Mutating an antibody Fv against a thioredoxin domain-containing protein

The target was a thioredoxin domain-containing protein from Eubacteriales.

Target sequence: MPITVTNQNFSRIIFSGPNPVLLYFSSPENEISRRQDTILRLFAHEHPEIVIGRINTRKEPSLAAMYGIETIPSIKIFKNGKCTATAAGLQDKPQISRLLIQ

Starting Fv, with each chain numbered sequentially: VH: QVQLQQSGPELVKPGVSVKISCKASGYTFTNYLMYWVKQRPGQGLEWIGWISPYNGNTKYNEKFKGKATLTADTSSSTASMQLSSLTSEDSAVYFCARLLSTPSDYWGQGTSVTVSS VL: DIVLTQSPASLAVSLGQRATISCRASESVNDGYGIYVNWYQQKPGQPPKLLIYRTDELASGIPARFSGSGSRTDFTLTINPVEADDVATYYCQQNDFGTLTFGSGTKLEIK

Structure prediction before any mutation:
């Protein structure tokens, strides 16, 4: 299950361990974001070693702004606290896997 | 208790620069954006920009690019705004604020800047 | 850029009556999101105070006689009943991925 990310916990999640962190920016009102959520929930079950965090851009607009998000869905990958990849729009599992190896 | 304490009033000559500070307490400074807002006497509110103390990212209203420069010092939990090349149009009250952190936001008390010859 | 137009610019309302303040956005640009509007109260010499966020949710500590409604481009702040402490200027505000726009303001007076 993806972790809910807020202003209170985002730094701790980004630095949560040696494994990559995937943050995805979404809104339940956005149809493409709902499709992305479905893919990422399945991906999370298949890859329990990857930390996956969900940011609701309507509830956390300042956090979305902090990371320069202007469209949803969007994905950002963090390794050792640094952003190593960004993707806008719907991403399938092979695309997500390619982001993680960058 | 969240508090934003701004520096005191400024009376300055046209053409110089001024720096306004905003010291934050009662919350984790790096977790939230700091917004800056202008209000001229008897006028409405105008967004200047924001800074993230977490990563140093900024965004400016186009109207204030070149006028305002935002910085943050995490060791002192202080956000600052420098206003350059001051004119009478810059005479206003300036607020720092932690916005978009519902269900509450928090505002500094405001800093009055008066530009006169 | 979205422009927020408030009406009326000022109004006078008797104590105990209803005050209604309108905010109109120049366009609705969020693809499937809709625009959220926040409402602020400001008294002379004070910073603004958040009343309503995300169009219709009460901010912390705000009495239920304040309410917000609206969708797309048309938004309303309602104060019912109006009390003497409500003499202030009211601003609507929208957020577009961190970019803020404030309305022109509406002054409320007691008649």
């Amino acid at each position: 299950m993806p972790i809910t990310v807020t202003n209170q916990n985002f730094s701790r999640i980004i630095f949560s361990g040696p494994n990559p962190v995937l943050l995805y920016f979404s809104s339940p009102e956005n149809e493409i974001s709902r499709r992305q959520d479905t893919i990422l929930r399945l991906f999370a079950h298949e890859h329990p070693e990857i930390v996956i965090g969900r940011i609701n851009t309507r509830k956390e607009p300042s956090l979305a702004a902090m990371y320069g998000i202007e469209t949803i869905p969007s994905i950002k990958i963090f390794k050792n606290g640094k952003c190593t990849a960004t993707a806008a729009g719907l991403q399938d599992k092979p695309q997500i896997s390619r982001l993680l190896i960058q | 208790q969240v508090q934003l304490q701004q520096s005191g009033p400024e009376l300055v000559k046209p053409g110089v620069s001024v720096k306004i500070s905003c010291k934050a307490s009662g919350y984790t400074f790096t977790n939230y954006l700091m917004y800056w807002v202008k209000q001229r006497p008897g006028q409405g509110l105008e967004w200047i920009g924001w800074i993230s103390p977490y990563n140093g990212n900024t965004k400016y209203n186009e109207k204030f690019k070149g006028k305002a420069t935002l910085t943050a010092d995490t060791s002192s939990s202080t956000a600052s705004m420098q206003l350059s090349s001051l004119t009478s149009e810059d005479s206003a009250v300036y607020f720092c604020a932690r916005l978009l952190s519902t269900p509450s936001d928090y505002w500094g008390q405001g800093t009055s800047v008066t530009v006169s010859s | 850029d979205i422009v927020l137009t408030q009406s009326p610019a000022s109004l006078a309302v008797s104590l105990g009556q209803r005050a209604t303040i309108s905010c109109r956005a120049s366009e609705s640009v969020n693809d499937g999101y809709g625009i959220y509007v926040n409402w602020y109260q400001q008294k002379p010499g004070q910073p603004p105070k958040l009343l309503i966020y995300r169009t219709d949710e009460l901010a912390s500590g705000i009495p239920a006689r304040f309410s917000g409604s609206g969708s797309r481009t048309d938004f309303t702040l309602t104060i019912n009943p109006v009390e003497a402490d409500d003499v202030a200027t009211y601003y609507c505000q929208q957020n577009d991925f961190g970019t803020l726009t404030f309305g022109s303001g509406t002054k409320l007076e007691i008649k």

All structures and binding effects described here were predicted by computer, and none was measured.

The first mutant carried light D31S and light T99L. Asp31 had grazed target Asn30, and Thr99 had no lasting contact. Relative to the starting design, the pair did not appreciably alter the predicted association. Ser31 brushed target Ile72, Leu99 stayed off the target, and light Tyr36 gained a hydrogen bond to target Glu29. Both positions seemed peripheral, and the starting design remained the running best.

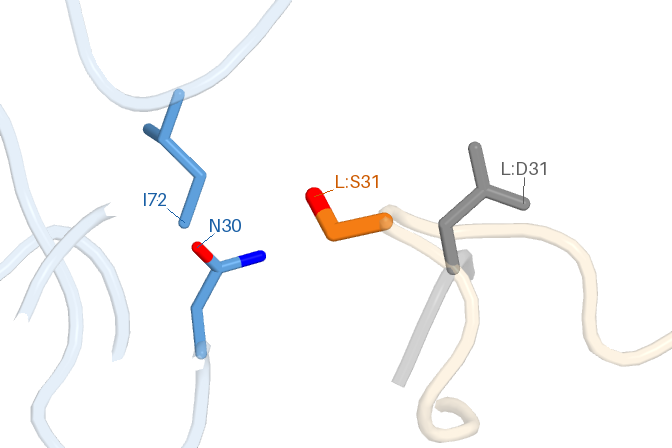
Light D31S is shown near target Asn30 and Ile72, with the old side chain gray, the new one orange and the target's residues blue. Throughout, dashed lines are the polar contacts of just the one model drawn; some don't hold up in repeat predictions, and the text doesn't count them.

Heavy S52A came with light G32R and N95R, at positions that had lightly touched target Met66, Glu29 and Pro61, respectively. The effect on predicted binding was strongly detrimental, and the mutant was dropped. It could not be placed reliably on the target. The long, charged arginines may have been hard to accommodate, but no mutation could be blamed individually.

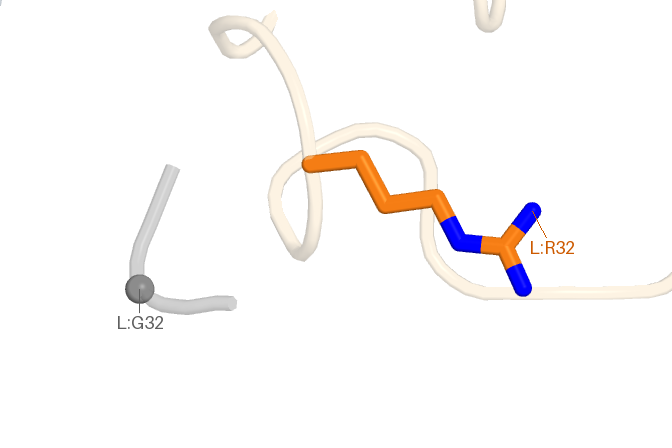
Light G32R is laid onto the earlier design's pose, with no target residue close enough to draw.

Light D31S, G34K and G98I followed. Asp31 had skimmed target Asn30, while the glycines just reached target Arg58 and Ala65. With these mutations, binding was likely to be far poorer, and they were not kept. Again no convincing pose emerged. Replacing glycines can crowd or strain a loop, and a lysine near target Arg58 might have added repulsion.

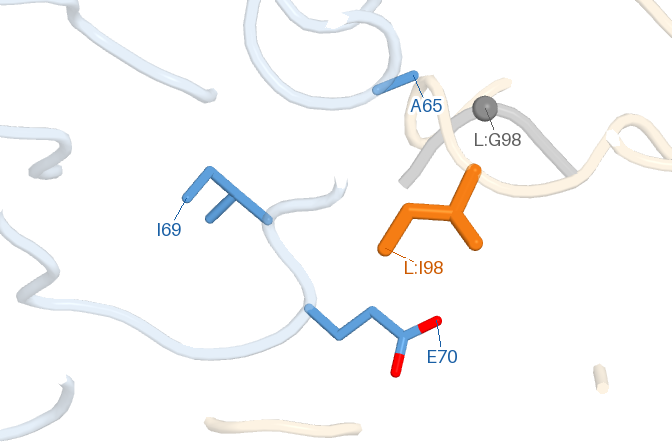
Light G98I is laid onto the earlier design's pose beside target Ala65, Ile69 and Glu70.

Heavy Y54I was paired with light G32S. Tyr54 had rested against target Phe10 and Met66, and Gly32 had grazed target Glu29. Predicted binding improved, and this became the running best. Ile54 kept the tyrosine's partners, while Ser32 made no persistent contact. Heavy Asn31 gained a hydrogen bond to target Ser11, and light Asn95 settled against target Pro61. A compact aliphatic side chain plausibly suited the greasy patch at Phe10, although the serine may have helped by reshaping its loop.

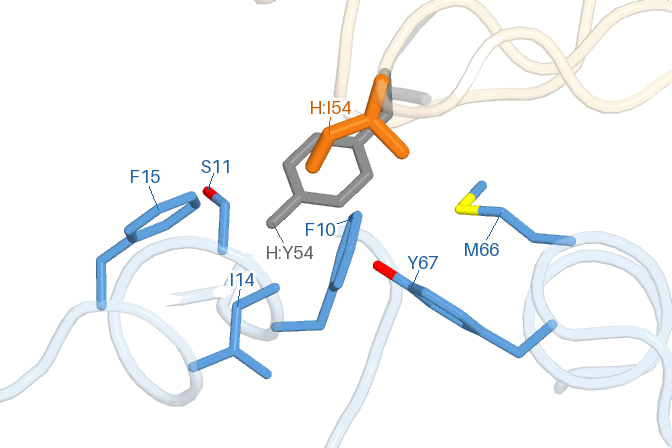
Heavy Y54I is shown with target Phe10, Ser11, Ile14, Phe15, Met66 and Tyr67.

Next came heavy L100H and light I35L. Leu100 had lain against target Pro61, and Ile35 had no regular partner. Relative to the running best, the pair weakened the predicted association and was set aside. His100 hydrogen-bonded to target Ser62 through its backbone, and Leu35 stayed clear. However, heavy Tyr32 lost its hydrogen bond to target Gln8, and heavy Asn55 and Asn57 lost theirs to the backbone of target Met66. The gain at Ser62 apparently did not cover those losses.

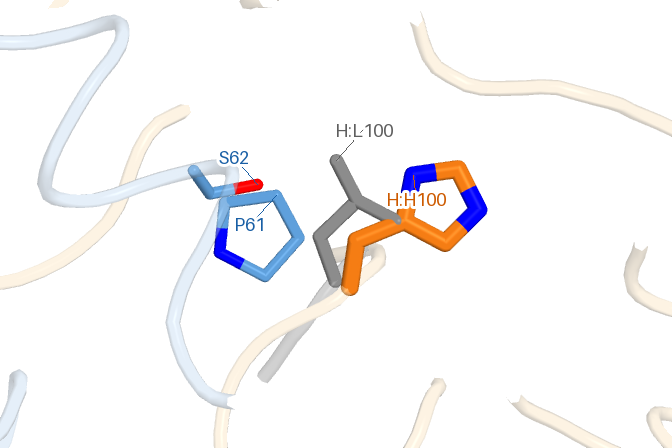
Heavy L100H is shown beside target Pro61 and Ser62.

Heavy L100H was then combined with light D31S and Y33L. Leu100 had contacted target Pro61, and Asp31 had been free. Tyr33 had lain against target Glu29 and Asn30, hydrogen-bonding to Asn30 and, through its backbone, to target Arg58. The computed effect on binding was severely detrimental, so the running best stood. Leu33 lay against target Ile72, His100 only skimmed target Pro61 and Ser62, and Ser31 remained free. Heavy Ile54 and Asn55 let go of target Met66, and light Gly34 of target Arg58, suggesting a looser hold by both chains.

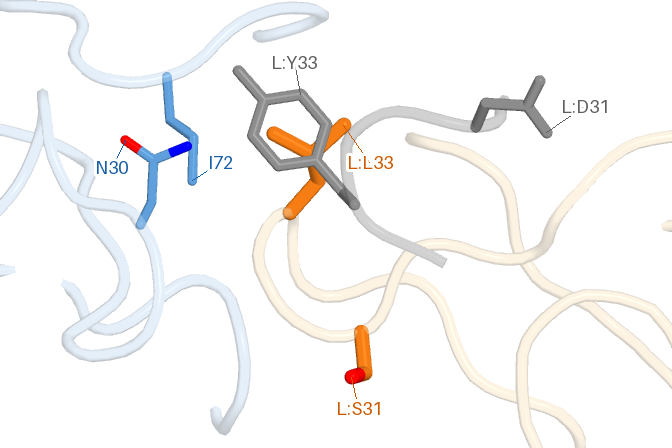
Light Y33L and D31S are shown with target Asn30 and Ile72, the old binder laid onto the new pose.

Another mutant joined heavy L100H to heavy T102S, replacing the leucine on target Pro61 and a threonine that brushed target Lys59. Binding was predicted to be comparable, and the running best was unchanged. His100 grazed target Asn7 and Ser62, and Ser102 grazed target Gln8. Heavy Tyr35 gained a hydrogen bond to Ser62, and light Tyr36 and Phe97 added packing, but heavy Asn31 and Tyr32 lost hydrogen bonds to the target's N-terminal helix. The exchanges seem to have cancelled.

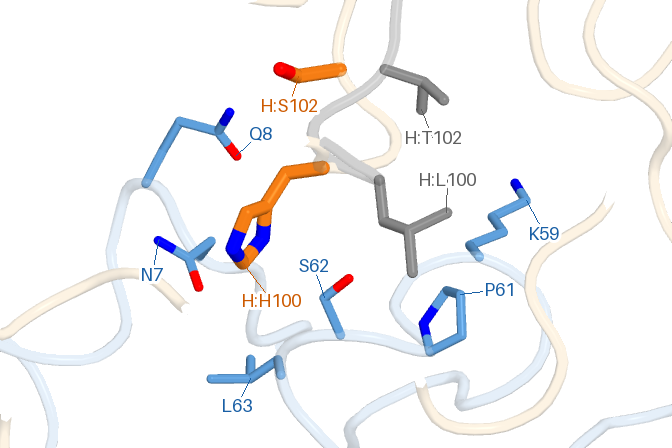
Heavy L100H and T102S are shown among target Asn7, Gln8, Lys59, Pro61, Ser62 and Leu63.

Heavy L99F and S101R were tried with light G34A. Leu99 and Ser101 had made glancing contact with target Ser62 and Asn7, and the Gly34 backbone had hydrogen-bonded to target Arg58. Predicted binding suffered badly, and the mutant was discarded. Ala34 kept that bond, and Phe99 found no stable partner. Arg101 formed a salt bridge with target Glu60 but also pressed against target Thr6 and the positively charged Lys59. Heavy Leu100 left target Pro61, and heavy Asn55 and Asn57 released target Met66, so the added bulk may have unseated the heavy chain.

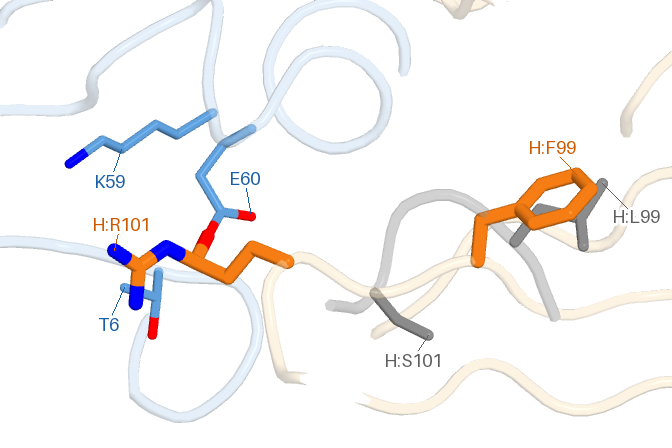
Heavy S101R and L99F are shown with target Thr6, Lys59 and Glu60, the old binder laid onto the new pose.

Heavy S52A was next combined with light D31S and Y33L. Ser52 had just reached target Met66, Asp31 was free, and Tyr33 had engaged target Glu29, Asn30 and Arg58. Relative to the running best, these mutations strengthened the modelled association, and all were carried forward. Ala52 nestled against Met66, Leu33 lay on target Glu70 and Ile72, and Ser31 stayed free. Heavy Ile54 traded Met66 for target Phe15. Alanine's methyl group plausibly suited the methionine better than a hydroxyl did. The same light mutations had fared very badly with heavy L100H in place of S52A, so their value appeared to depend on the heavy chain.

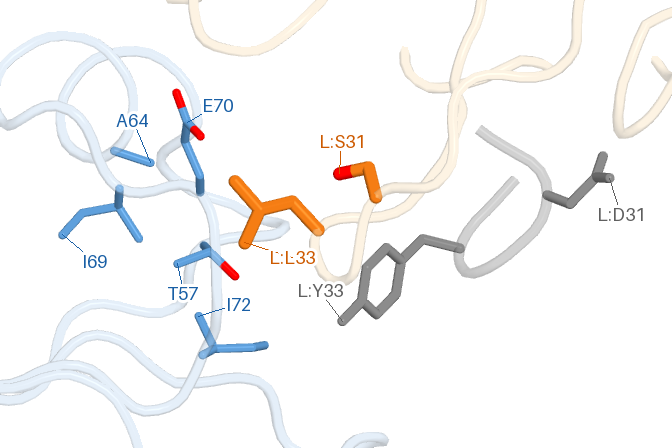
Light Y33L and D31S are shown with target Thr57, Ala64, Ile69, Glu70 and Ile72, the old binder laid onto the new pose.

On this background, heavy L100H was paired with light A59E. Leu100 now rested on target Ser62, and Ala59 had no consistent contact. The effect on predicted binding was detrimental, and neither was kept. His100 lay against target Pro61 and made backbone hydrogen bonds to Ser62, while Glu59 found no partner. Heavy Ala52, heavy Ile54 and light Leu33 lost their packing on target Met66, Phe15 and Ile72, respectively. Those nonpolar contacts were probably worth more than the new bonds.

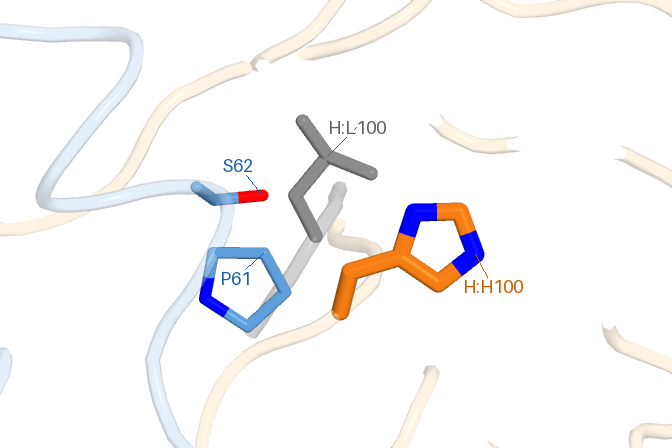
Heavy L100H is shown with target Pro61 and Ser62.

Light Y36F and R54V both changed partners of target Arg58. Tyr36 had hydrogen-bonded to it, and Arg54 had lain against it despite their like charges. With these mutations, binding was expected to be poorer, and the running best stood. Phe36 and Val54 both contacted Arg58, but the hydrogen bond was gone, and heavy Ala52 and Ile54 again slipped off target Met66 and Phe15. Any relief of repulsion seemed too small to compensate, though the two mutations were never separated.

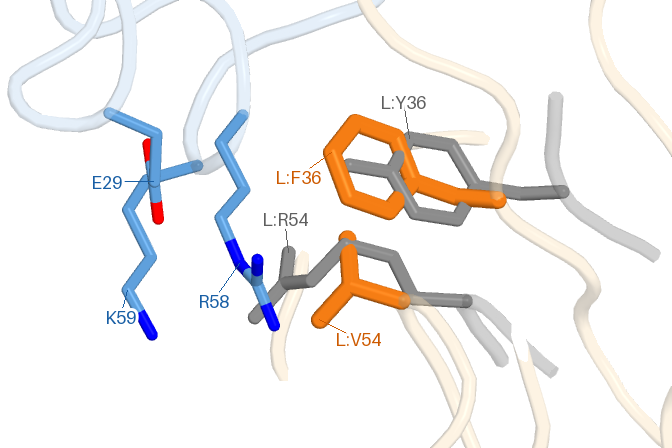
Light Y36F and R54V are shown with target Glu29, Arg58 and Lys59.

Heavy L100H was also tried with light D96L. Leu100 had contacted target Ser62, and Asp96 had no lasting partner. Predicted binding improved, making this the running best. His100 only brushed target Asn7, Pro61 and Ser62, and Leu96 stayed off the target. The gains lay elsewhere: the light Leu33 backbone hydrogen-bonded to target Thr57 and Arg58, and light Tyr36 to the Thr57 backbone. Since no other His100 mutant had improved, D96L may have helped by resettling the light loops, but the mutated residues' own contacts did not explain the result.

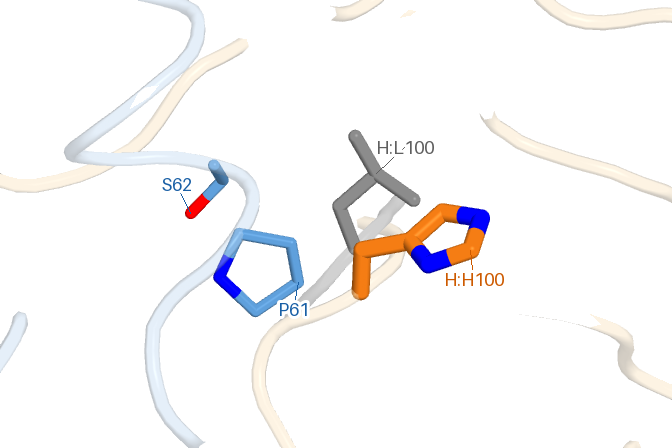
Heavy L100H is shown next to target Pro61 and Ser62.

Heavy Y32F came with light L33T and F97Y. Tyr32 had rested on target Asn7, and Phe97 on target Glu70. Leu33 had lain across target Thr57 and the Ile69 to Ile72 loop, with backbone bonds to Thr57 and Arg58. Relative to the running best, the mutations greatly weakened the predicted association and were rejected. No trustworthy pose was found. A smaller, more polar threonine might have filled the leucine's niche poorly, but either aromatic swap could have contributed.

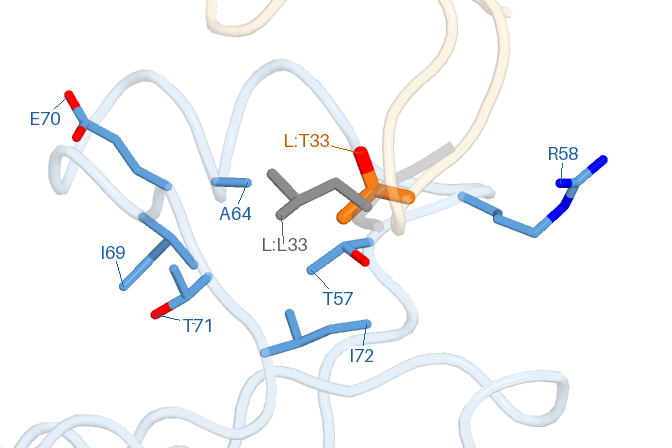
Light L33T is shown with target Thr57, Arg58, Ala64, Ile69, Glu70, Thr71 and Ile72.

Heavy N31F was paired with light L33F. Asn31 had hydrogen-bonded to the backbone of target Asn7, Gln8 and Ser11, and Leu33 had occupied its niche by target Thr57 and Ile72. The computed effect on binding was strongly detrimental, and the running best stayed. Phe31 lay against Asn7 and Gln8 but could not replace the amide's hydrogen bonds. Phe33 kept most of the leucine's neighbors and reached target Ala64, yet lost the backbone bonds, while light Tyr36 and Arg54 lost their packing on target Arg58. The rings seemed a poor exchange for that polar anchoring.

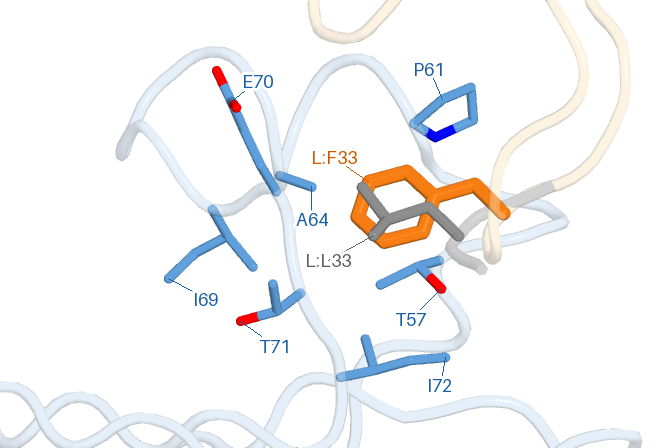
Light L33F is shown with target Thr57, Pro61, Ala64, Ile69, Glu70, Thr71 and Ile72.

Heavy N31K and light L33I replaced the same asparagine on the target's N-terminal helix and the same leucine by target Thr57 and Ile72. Binding was predicted to be much poorer, and the pair was dropped. The pose shifted: Lys31 only skimmed the helix and target Met66, Ile33 retained just Ile72, and heavy Ala52 and Ile54 came away from target Met66 and Phe10. Lysine probably could not mimic the short amide, and isoleucine's branching near the backbone may have fitted badly.

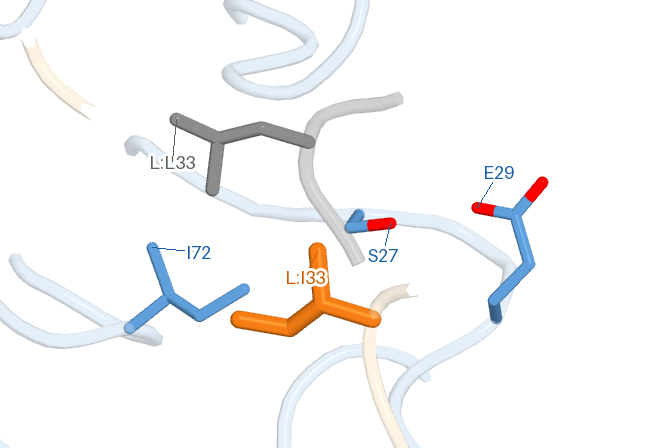
Light L33I is shown with target Ser27, Glu29 and Ile72, the old binder laid onto the new pose.

Heavy W50M and light F97R replaced aromatics that had rested on target Ala65 and Glu70, respectively. Predicted binding suffered heavily, and the mutant was not kept. It had no dependable pose, although arginine might in principle have paired with Glu70. The flexible replacements perhaps lacked the support that broad, rigid rings had provided.

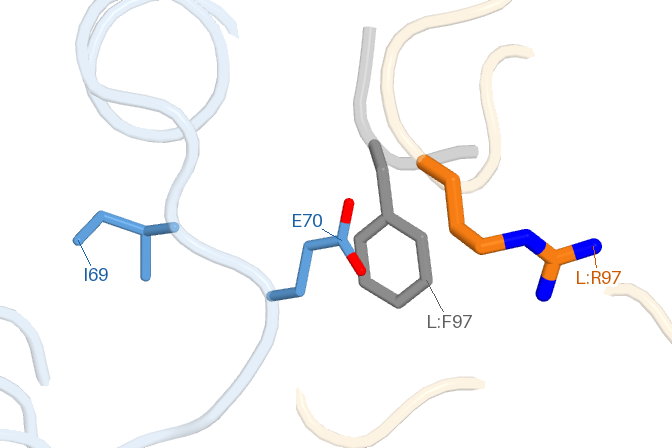
Light F97R is laid onto the earlier design's pose beside target Ile69 and Glu70.

The best design overall therefore carried heavy S52A, Y54I and L100H with light D31S, G32S, Y33L and D96L. It was predicted to bind far better than the starting Fv, and its interface was modelled with confidence.

Final sequence: VH: QVQLQQSGPELVKPGVSVKISCKASGYTFTNYLMYWVKQRPGQGLEWIGWIAPINGNTKYNEKFKGKATLTADTSSSTASMQLSSLTSEDSAVYFCARLHSTPSDYWGQGTSVTVSS VL: DIVLTQSPASLAVSLGQRATISCRASESVNSSLGIYVNWYQQKPGQPPKLLIYRTDELASGIPARFSGSGSRTDFTLTINPVEADDVATYYCQQNLFGTLTFGSGTKLEIK

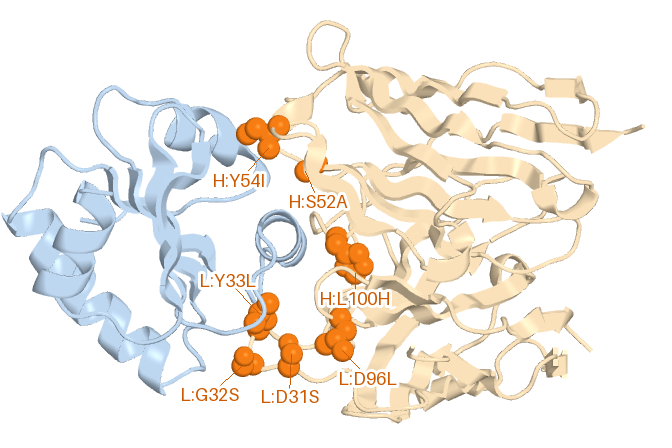
The whole final complex is shown with the target pale blue, the binder pale orange and the side chains that differ from the start as orange spheres.

On the heavy chain, the predictions favored a short polar amide at position 31 to bond with the backbone of target Asn7, Gln8 and Ser11, with Tyr32 alongside. They favored nonpolar side chains nearby: Ile54 on target Phe10, Ile14 and Phe15, Ala52 and Leu33 on target Met66, and Trp50 on target Ala65. On the light chain, they favored Leu33 between target Thr57 and the Ile69 to Ile72 loop, a hydrogen-bonding Tyr36 by target Thr57 and Arg58, and Phe97 on target Glu70. Light Arg54 was tolerated against target Arg58 despite its charge.

The predictions went against mutants that introduced arginine or lysine, put large side chains in place of loop glycines, or replaced heavy Asn31 or light Leu33. Extra hydrogen bonds to target Ser62 did not help when the hold around Met66 loosened. Because mutations always came in groups, these preferences are inferences, and heavy His100 and light Leu33 showed how much an outcome could depend on the accompanying changes.